Editing a two-helix minibinder against a TetR regulator domain

A tryptophan stood out at one end of the binding site, beside a long, largely hydrophobic surface formed by several helices. The target was a Companilactobacillus transcriptional regulator containing a Firmicutes-type TetR C-terminal domain, and the binder was a 71-residue pair of helices joined by a loop.

Target sequence: MESNVFEQMQDIFAKKFLVSLQQSKYQKLSDSYQELNANLFAASAMQVLKWWLETSPNSTSNEIAHIITTCIKSGTYNILRNID

Starting binder: MLTKKERIELAKRFREIAKDQLKEFYEELKEMAKEEGRDEDYIELIELGDELSQEFIDFMADRAEELIENS

The binder's first helix ran from that tryptophan, target W52, past target A65 and T69 to Y77. Its second helix returned from target Y26 and L80, across F13 and F41, to M9 and L53. All structures and binding outcomes here were computed, not measured. Each design was made from the best one so far, called the template, and compared with it.

Design 1. A11W/R63M gave a better predicted binder. On the first helix, alanine had only grazed target W52, whereas tryptophan lay against target L49, W52 and I64. On the second, methionine kept arginine's contact with target M9 while removing a charge from nonpolar surroundings. Either edit could have improved the hydrophobic fit, and their effects were not separated. Both went into the template.

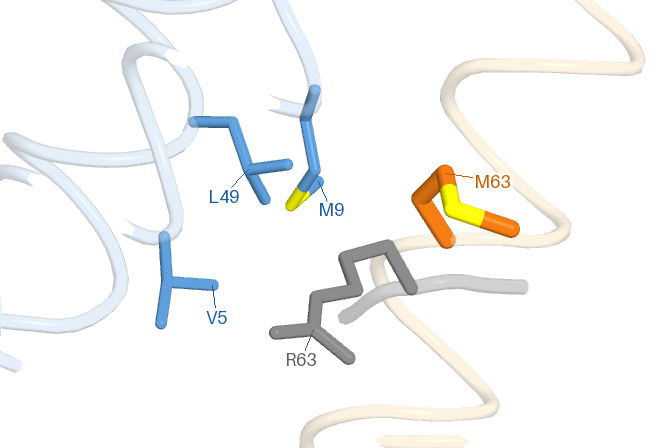
R63M near target V5, M9 and L49, with the old side chain in gray, the new one in orange and target residues in blue. Only one of the repeated predictions is pictured each time, with dashes for its possible hydrogen bonds; the text follows the consensus of the predictions, so the two can differ.

Design 2. F14Y/L48R left predicted affinity about the same. Tyrosine on the first helix covered target I64, A65 and I68 as phenylalanine had, suggesting that the shared ring did the work. Arginine on the second helix stayed against target S24 but lacked leucine's contact with target L21. Contacts elsewhere were both gained and lost, and the template was kept.

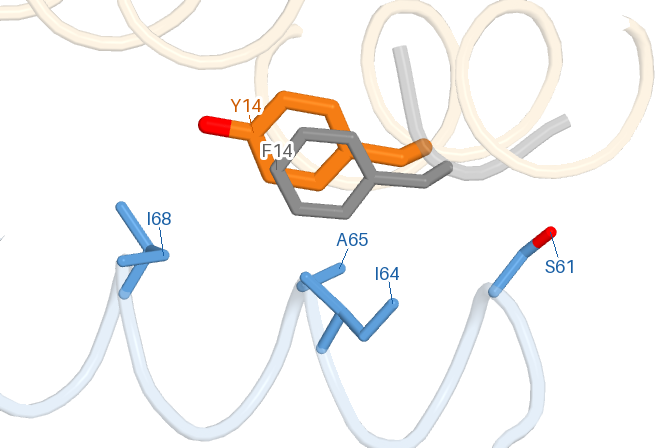
F14Y beside target S61, I64, A65 and I68.

Design 3. Y42A/F56I was computed to be neutral. Both edits shrank side chains on the second helix. Alanine scarcely reached target L80 and I83, where tyrosine had rested, and isoleucine held target F13 and F41 but let go of A45, I68 and I72. Binder L29 picked up target L80, perhaps compensating in part. Neither ring appeared indispensable, but the edits were not adopted.

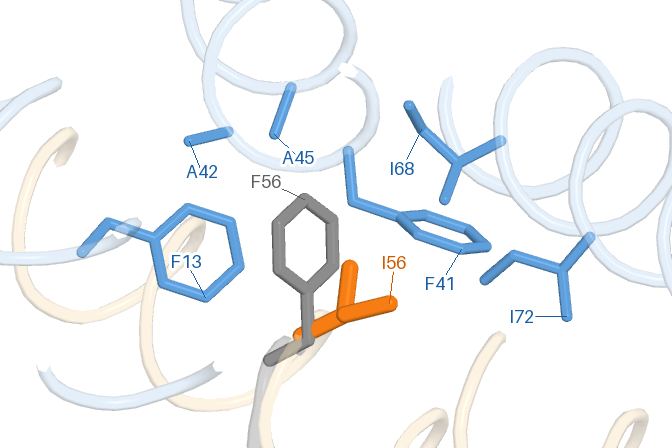
F56I among target F13, F41, A45, I68 and I72.

Design 4. L22I/L67R brought no clear predicted gain or loss. Isoleucine on the first helix met target T69 and I72 just as leucine had. Near the binder's C-terminus, arginine retained target L53 and formed a salt bridge with target E2, but gave up target F6 and M9. The charge pair may have offset the lost hydrophobic contact. The template stayed as it was.

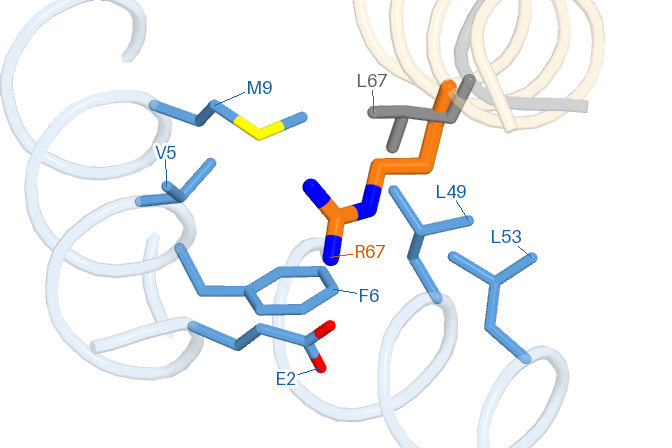
L67R with target E2, F6, M9 and L53.

Design 5. R7L/F25R was predicted to weaken binding greatly. In the template's first helix, R7 had leaned on target W52, and F25 had nestled against target K73, T76 and Y77. The variant could not be placed reliably on the target, so its contacts were unknown. Replacing a ring with a positive charge beside a lysine was a plausible cause, although R7L could have contributed. Both edits were dropped.

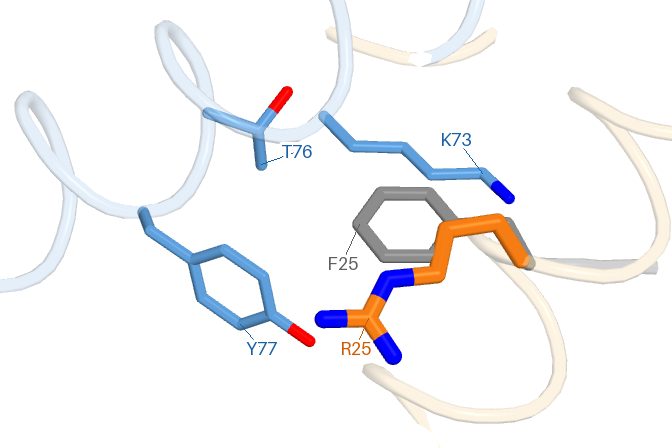
F25R, laid onto the template's pose, with target K73, T76 and Y77.

Design 6. L67M made little difference to predicted binding. Methionine at the end of the second helix preserved leucine's contacts with target M9 and L53 and exchanged target F6 for L49. This looked like an even trade between nonpolar side chains of similar size, and leucine stayed.

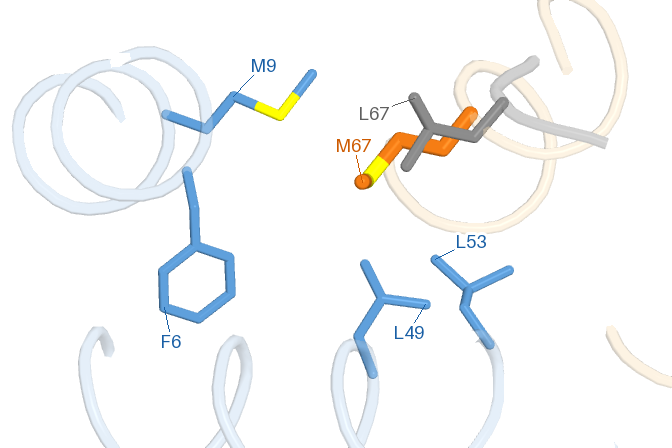
L67M near target F6, M9, L49 and L53.

Design 7. F56W gave about as good a predicted binder as the template. In the middle of the second helix, tryptophan touched the same target residues as phenylalanine: F13, F41, A45, I68 and I72. This hydrophobic pocket apparently accommodated the larger ring without offering it new partners. The edit was not kept.

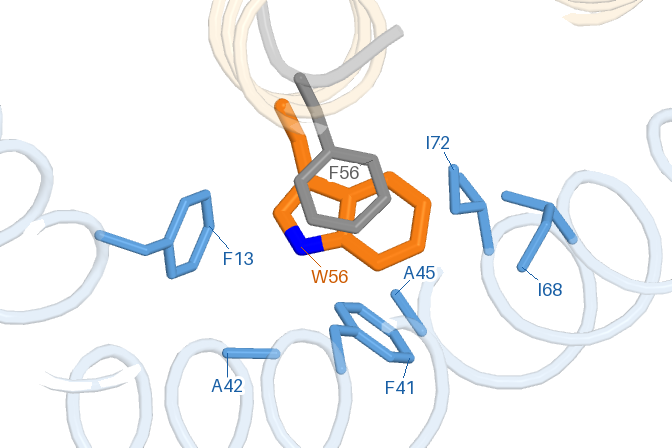
F56W among target F13, F41, A45, I68 and I72.

Design 8. With Q21S/I46F, predicted affinity held steady. Glutamine on the first helix had hydrogen-bonded to target T69, and serine bonded to target K73 instead. On the second helix, phenylalanine took over isoleucine's contact with target L80, while neighboring binder L45 lost its own. Each edit seemed to replace an interaction with a similar one, and the template was unchanged.

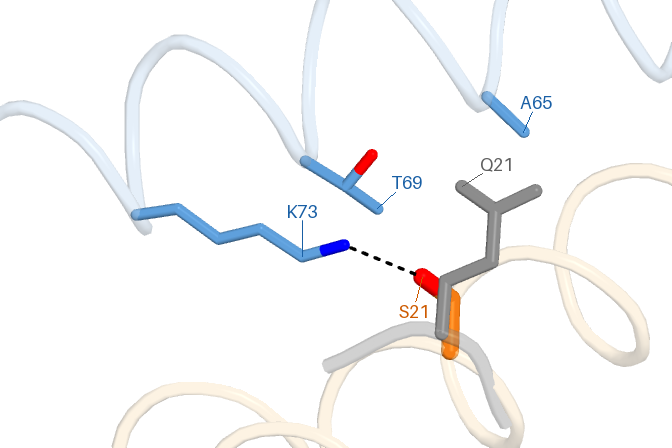
Q21S facing target A65, T69 and K73.

Design 9. L45F was computed to be neither favorable nor unfavorable. Early in the second helix, leucine had rested on target Y26, L80 and I83. Phenylalanine kept these and added target I79, and binder L29 reached target L80. The contacts did not explain why broader coverage brought no benefit. Leucine remained in the template.

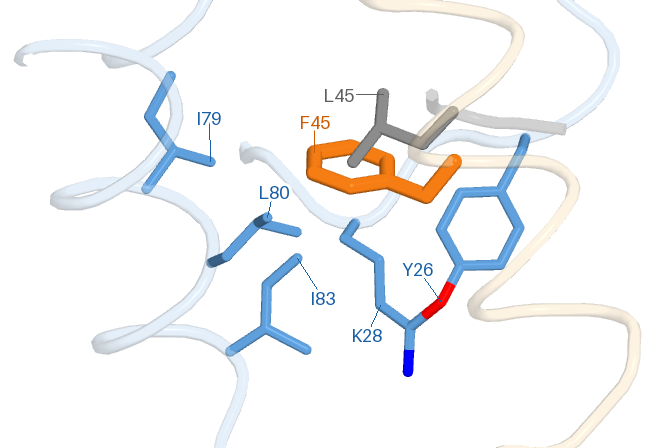
L45F beside target Y26, I79, L80 and I83.

Design 10. R7N/F25A produced a large predicted loss. Asparagine hydrogen-bonded to target W52, where arginine had packed. Alanine still touched target K73 but fell short of T76 and Y77, although binder L29 now met that tyrosine. Loss of the F25 ring would account for both this result and design 5, but R7 changed each time too, so neither position could be singled out. The edits were discarded.

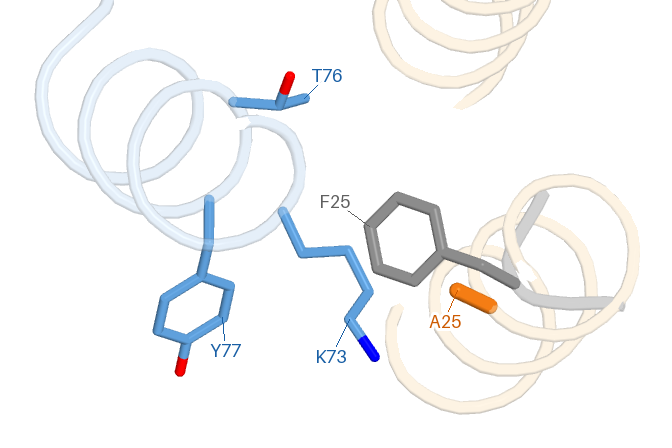
F25A with target K73, T76 and Y77.

Design 11. L52Y had no appreciable effect on predicted affinity. Tyrosine, midway along the second helix, maintained leucine's contacts with target F17 and S20 but not with L21. Its extra bulk and hydroxyl seemed to find no use on this patch, and the template was retained.

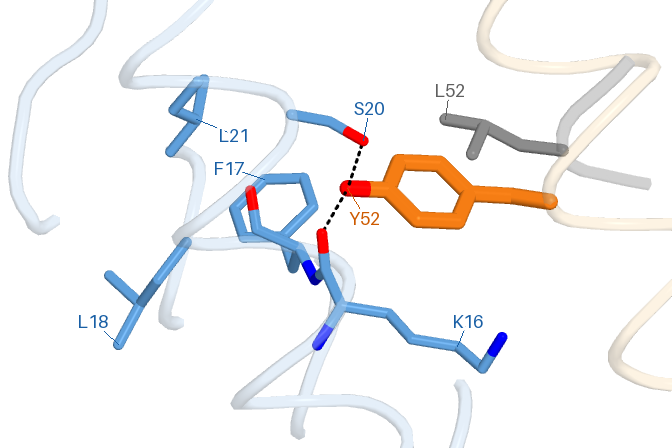
L52Y near target F17, S20 and L21.

Design 12. F56L increased predicted affinity by a wide margin. Leucine kept the ring's contacts with target F13, F41, A45 and I72, while target I68 passed to binder I57. On the first helix, binder A18 gained target A65 and binder L29 gained target L80. A smaller side chain may have let both helices settle more closely than phenylalanine or tryptophan allowed. Shape probably mattered too, since isoleucine, tried alongside Y42A, had missed target A45 and I72. This design became the template.

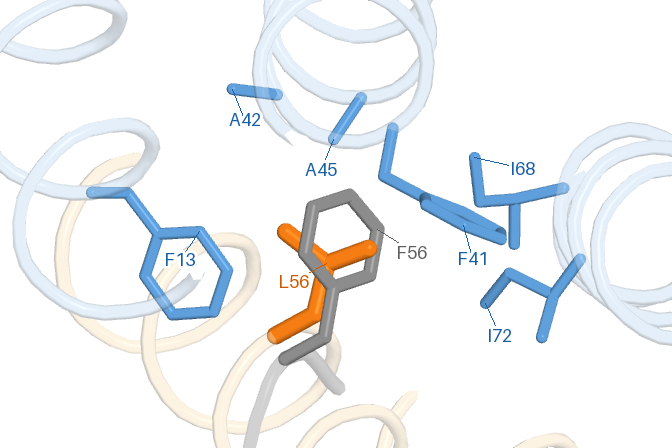
F56L among target F13, F41, A45, I68 and I72.

Design 13. Q21D was predicted to leave binding much as it was. Aspartate preserved glutamine's hydrogen bond to target T69, sat against that residue and added a salt bridge to target K73. The cost of stripping water from the charges may have canceled their attraction. Glutamine was kept.

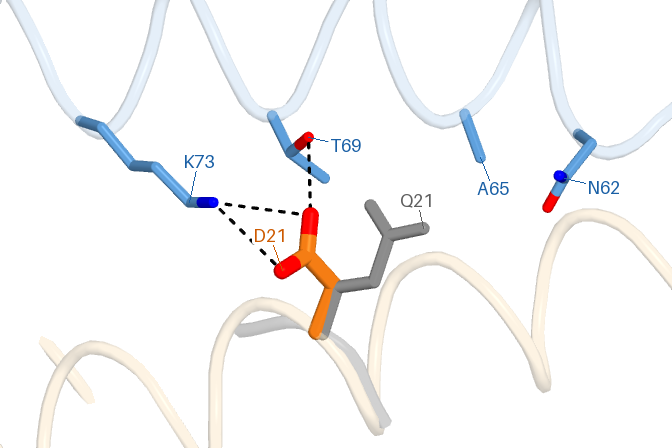
Q21D facing target A65, T69 and K73.

Design 14. L45F, applied to the template carrying F56L, was computed to be favorable. Here leucine had contacted only target Y26, whereas phenylalanine spanned target Y26, L29, I79, L80 and I83. Binder A64 also gained target L49. In design 9 leucine had already reached target L80 and I83, so F56L may have shifted the helix and left a gap for the ring to fill. The edit was carried forward.

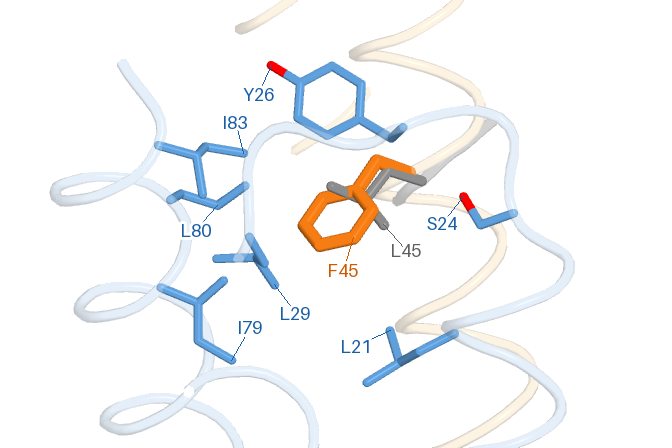
L45F beside target Y26, L29, I79, L80 and I83.

Design 15. D41W/G49L was predicted to strengthen binding. At the start of the second helix, tryptophan gave up aspartate's salt bridge with target K25, kept target Y26 and added Q27 and I83. Two turns along, leucine reached target I79 and L80, where glycine had made no lasting contact. Between them, binder F45 traded target Y26 for S24 and Q27, while binder L29 and L48 lost target L80 and L21, respectively. Burying more nonpolar surface probably outweighed these losses, though neither edit was tested alone. Both entered the template.

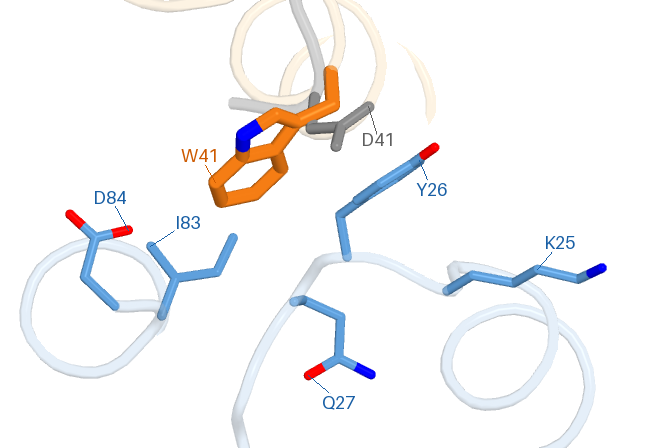
D41W with target K25, Y26, Q27 and I83.

Design 16. A64Y/L67F gave a poorer predicted binder. Late in the second helix, alanine had touched only target L49; tyrosine extended to target W52, L53 and S56, hydrogen-bonding to the serine. Phenylalanine added target M1 and V5 to leucine's partners, F6 and L53. However, binder R7 and L10 lost target W52, and binder W11 lost target L49. Despite new contacts elsewhere, including binder F14 with target W52, the added bulk may have unseated the start of the first helix. Neither edit was kept.

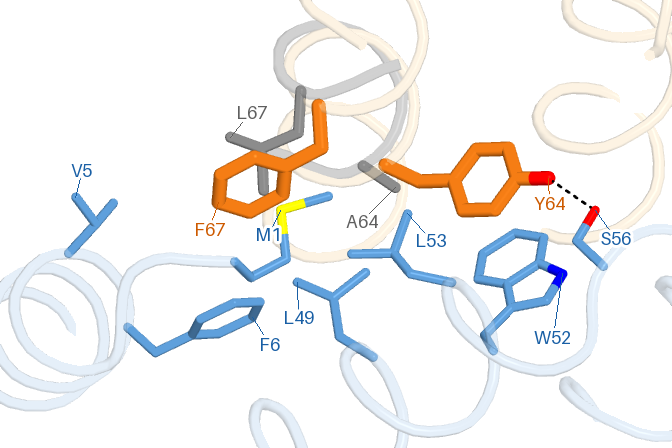
A64Y/L67F near target M1, V5, F6, L49, W52, L53 and S56.

Design 17. L56I/M60K sharply decreased predicted affinity. In the template's second helix, L56 had occupied the pocket by target F13 and F41, and M60 had lain on target A45, V48 and L49. No trustworthy arrangement of the new complex emerged. Because isoleucine had been tolerated in design 3, a lysine charge on this nonpolar surface was the likelier culprit, though losing leucine's fit may have added to the cost. The template stood.

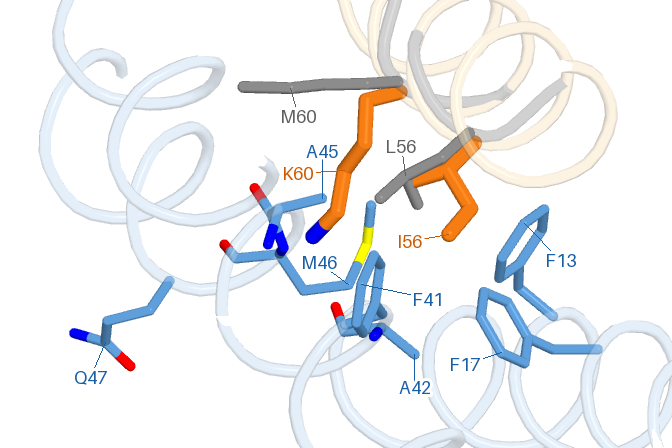
L56I/M60K, laid onto the template's pose, with target F13, F41, A45 and M46.

Design 18. R13E left predicted binding essentially unchanged. Arginine on the first helix had only brushed target S61, whereas glutamate sat against it and formed a hydrogen bond. At the rim of the interface, water could probably satisfy these groups about as well. The edit was not adopted.

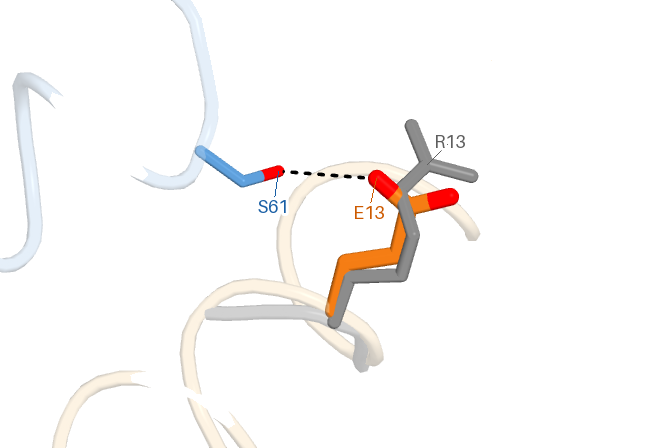
R13E next to target S61.

The best overall was design 15, which carried A11W/D41W/L45F/G49L/F56L/R63M. It was a far better predicted binder than the starting sequence, and its interface was modelled with confidence.

Final binder: MLTKKERIELWKRFREIAKDQLKEFYEELKEMAKEEGRDEWYIEFIELLDELSQELIDFMADMAEELIENS

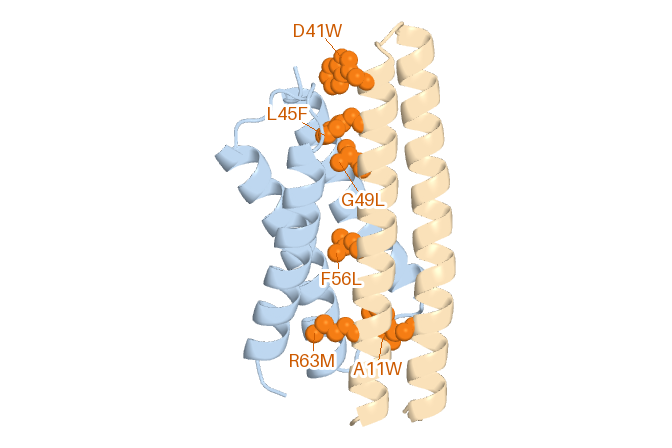
The whole final complex, with the target in pale blue, the binder in pale orange and side chains that differ from the start as orange spheres.

For this target, the predictions favored a continuous hydrophobic face with side chains sized to each patch. The clearest preference was for leucine at binder position 56, against target F13, F41, A45 and I72. With that in place, they favored phenylalanine at binder position 45, then the binder pair W41 and L49, together covering the region around target Y26, I79, L80 and I83. At the other end, they favored binder W11 and M63 as a pair, facing target W52 and M9. Binder F14 on target I64 and I68, F25 on target Y77, M60 on target A45 and V48, and R7 on target W52 were retained from the start and supported the rest of the modelled interface.

The predictions argued against replacing binder R7 and F25 together, against lysine at binder position 60 combined with isoleucine at 56, and against paired aromatic rings at binder positions 64 and 67. New hydrogen bonds or salt bridges from binder positions 13, 21 and 67 brought no computed advantage. What the predictions favored was nonpolar contact that let both helices stay seated on the target.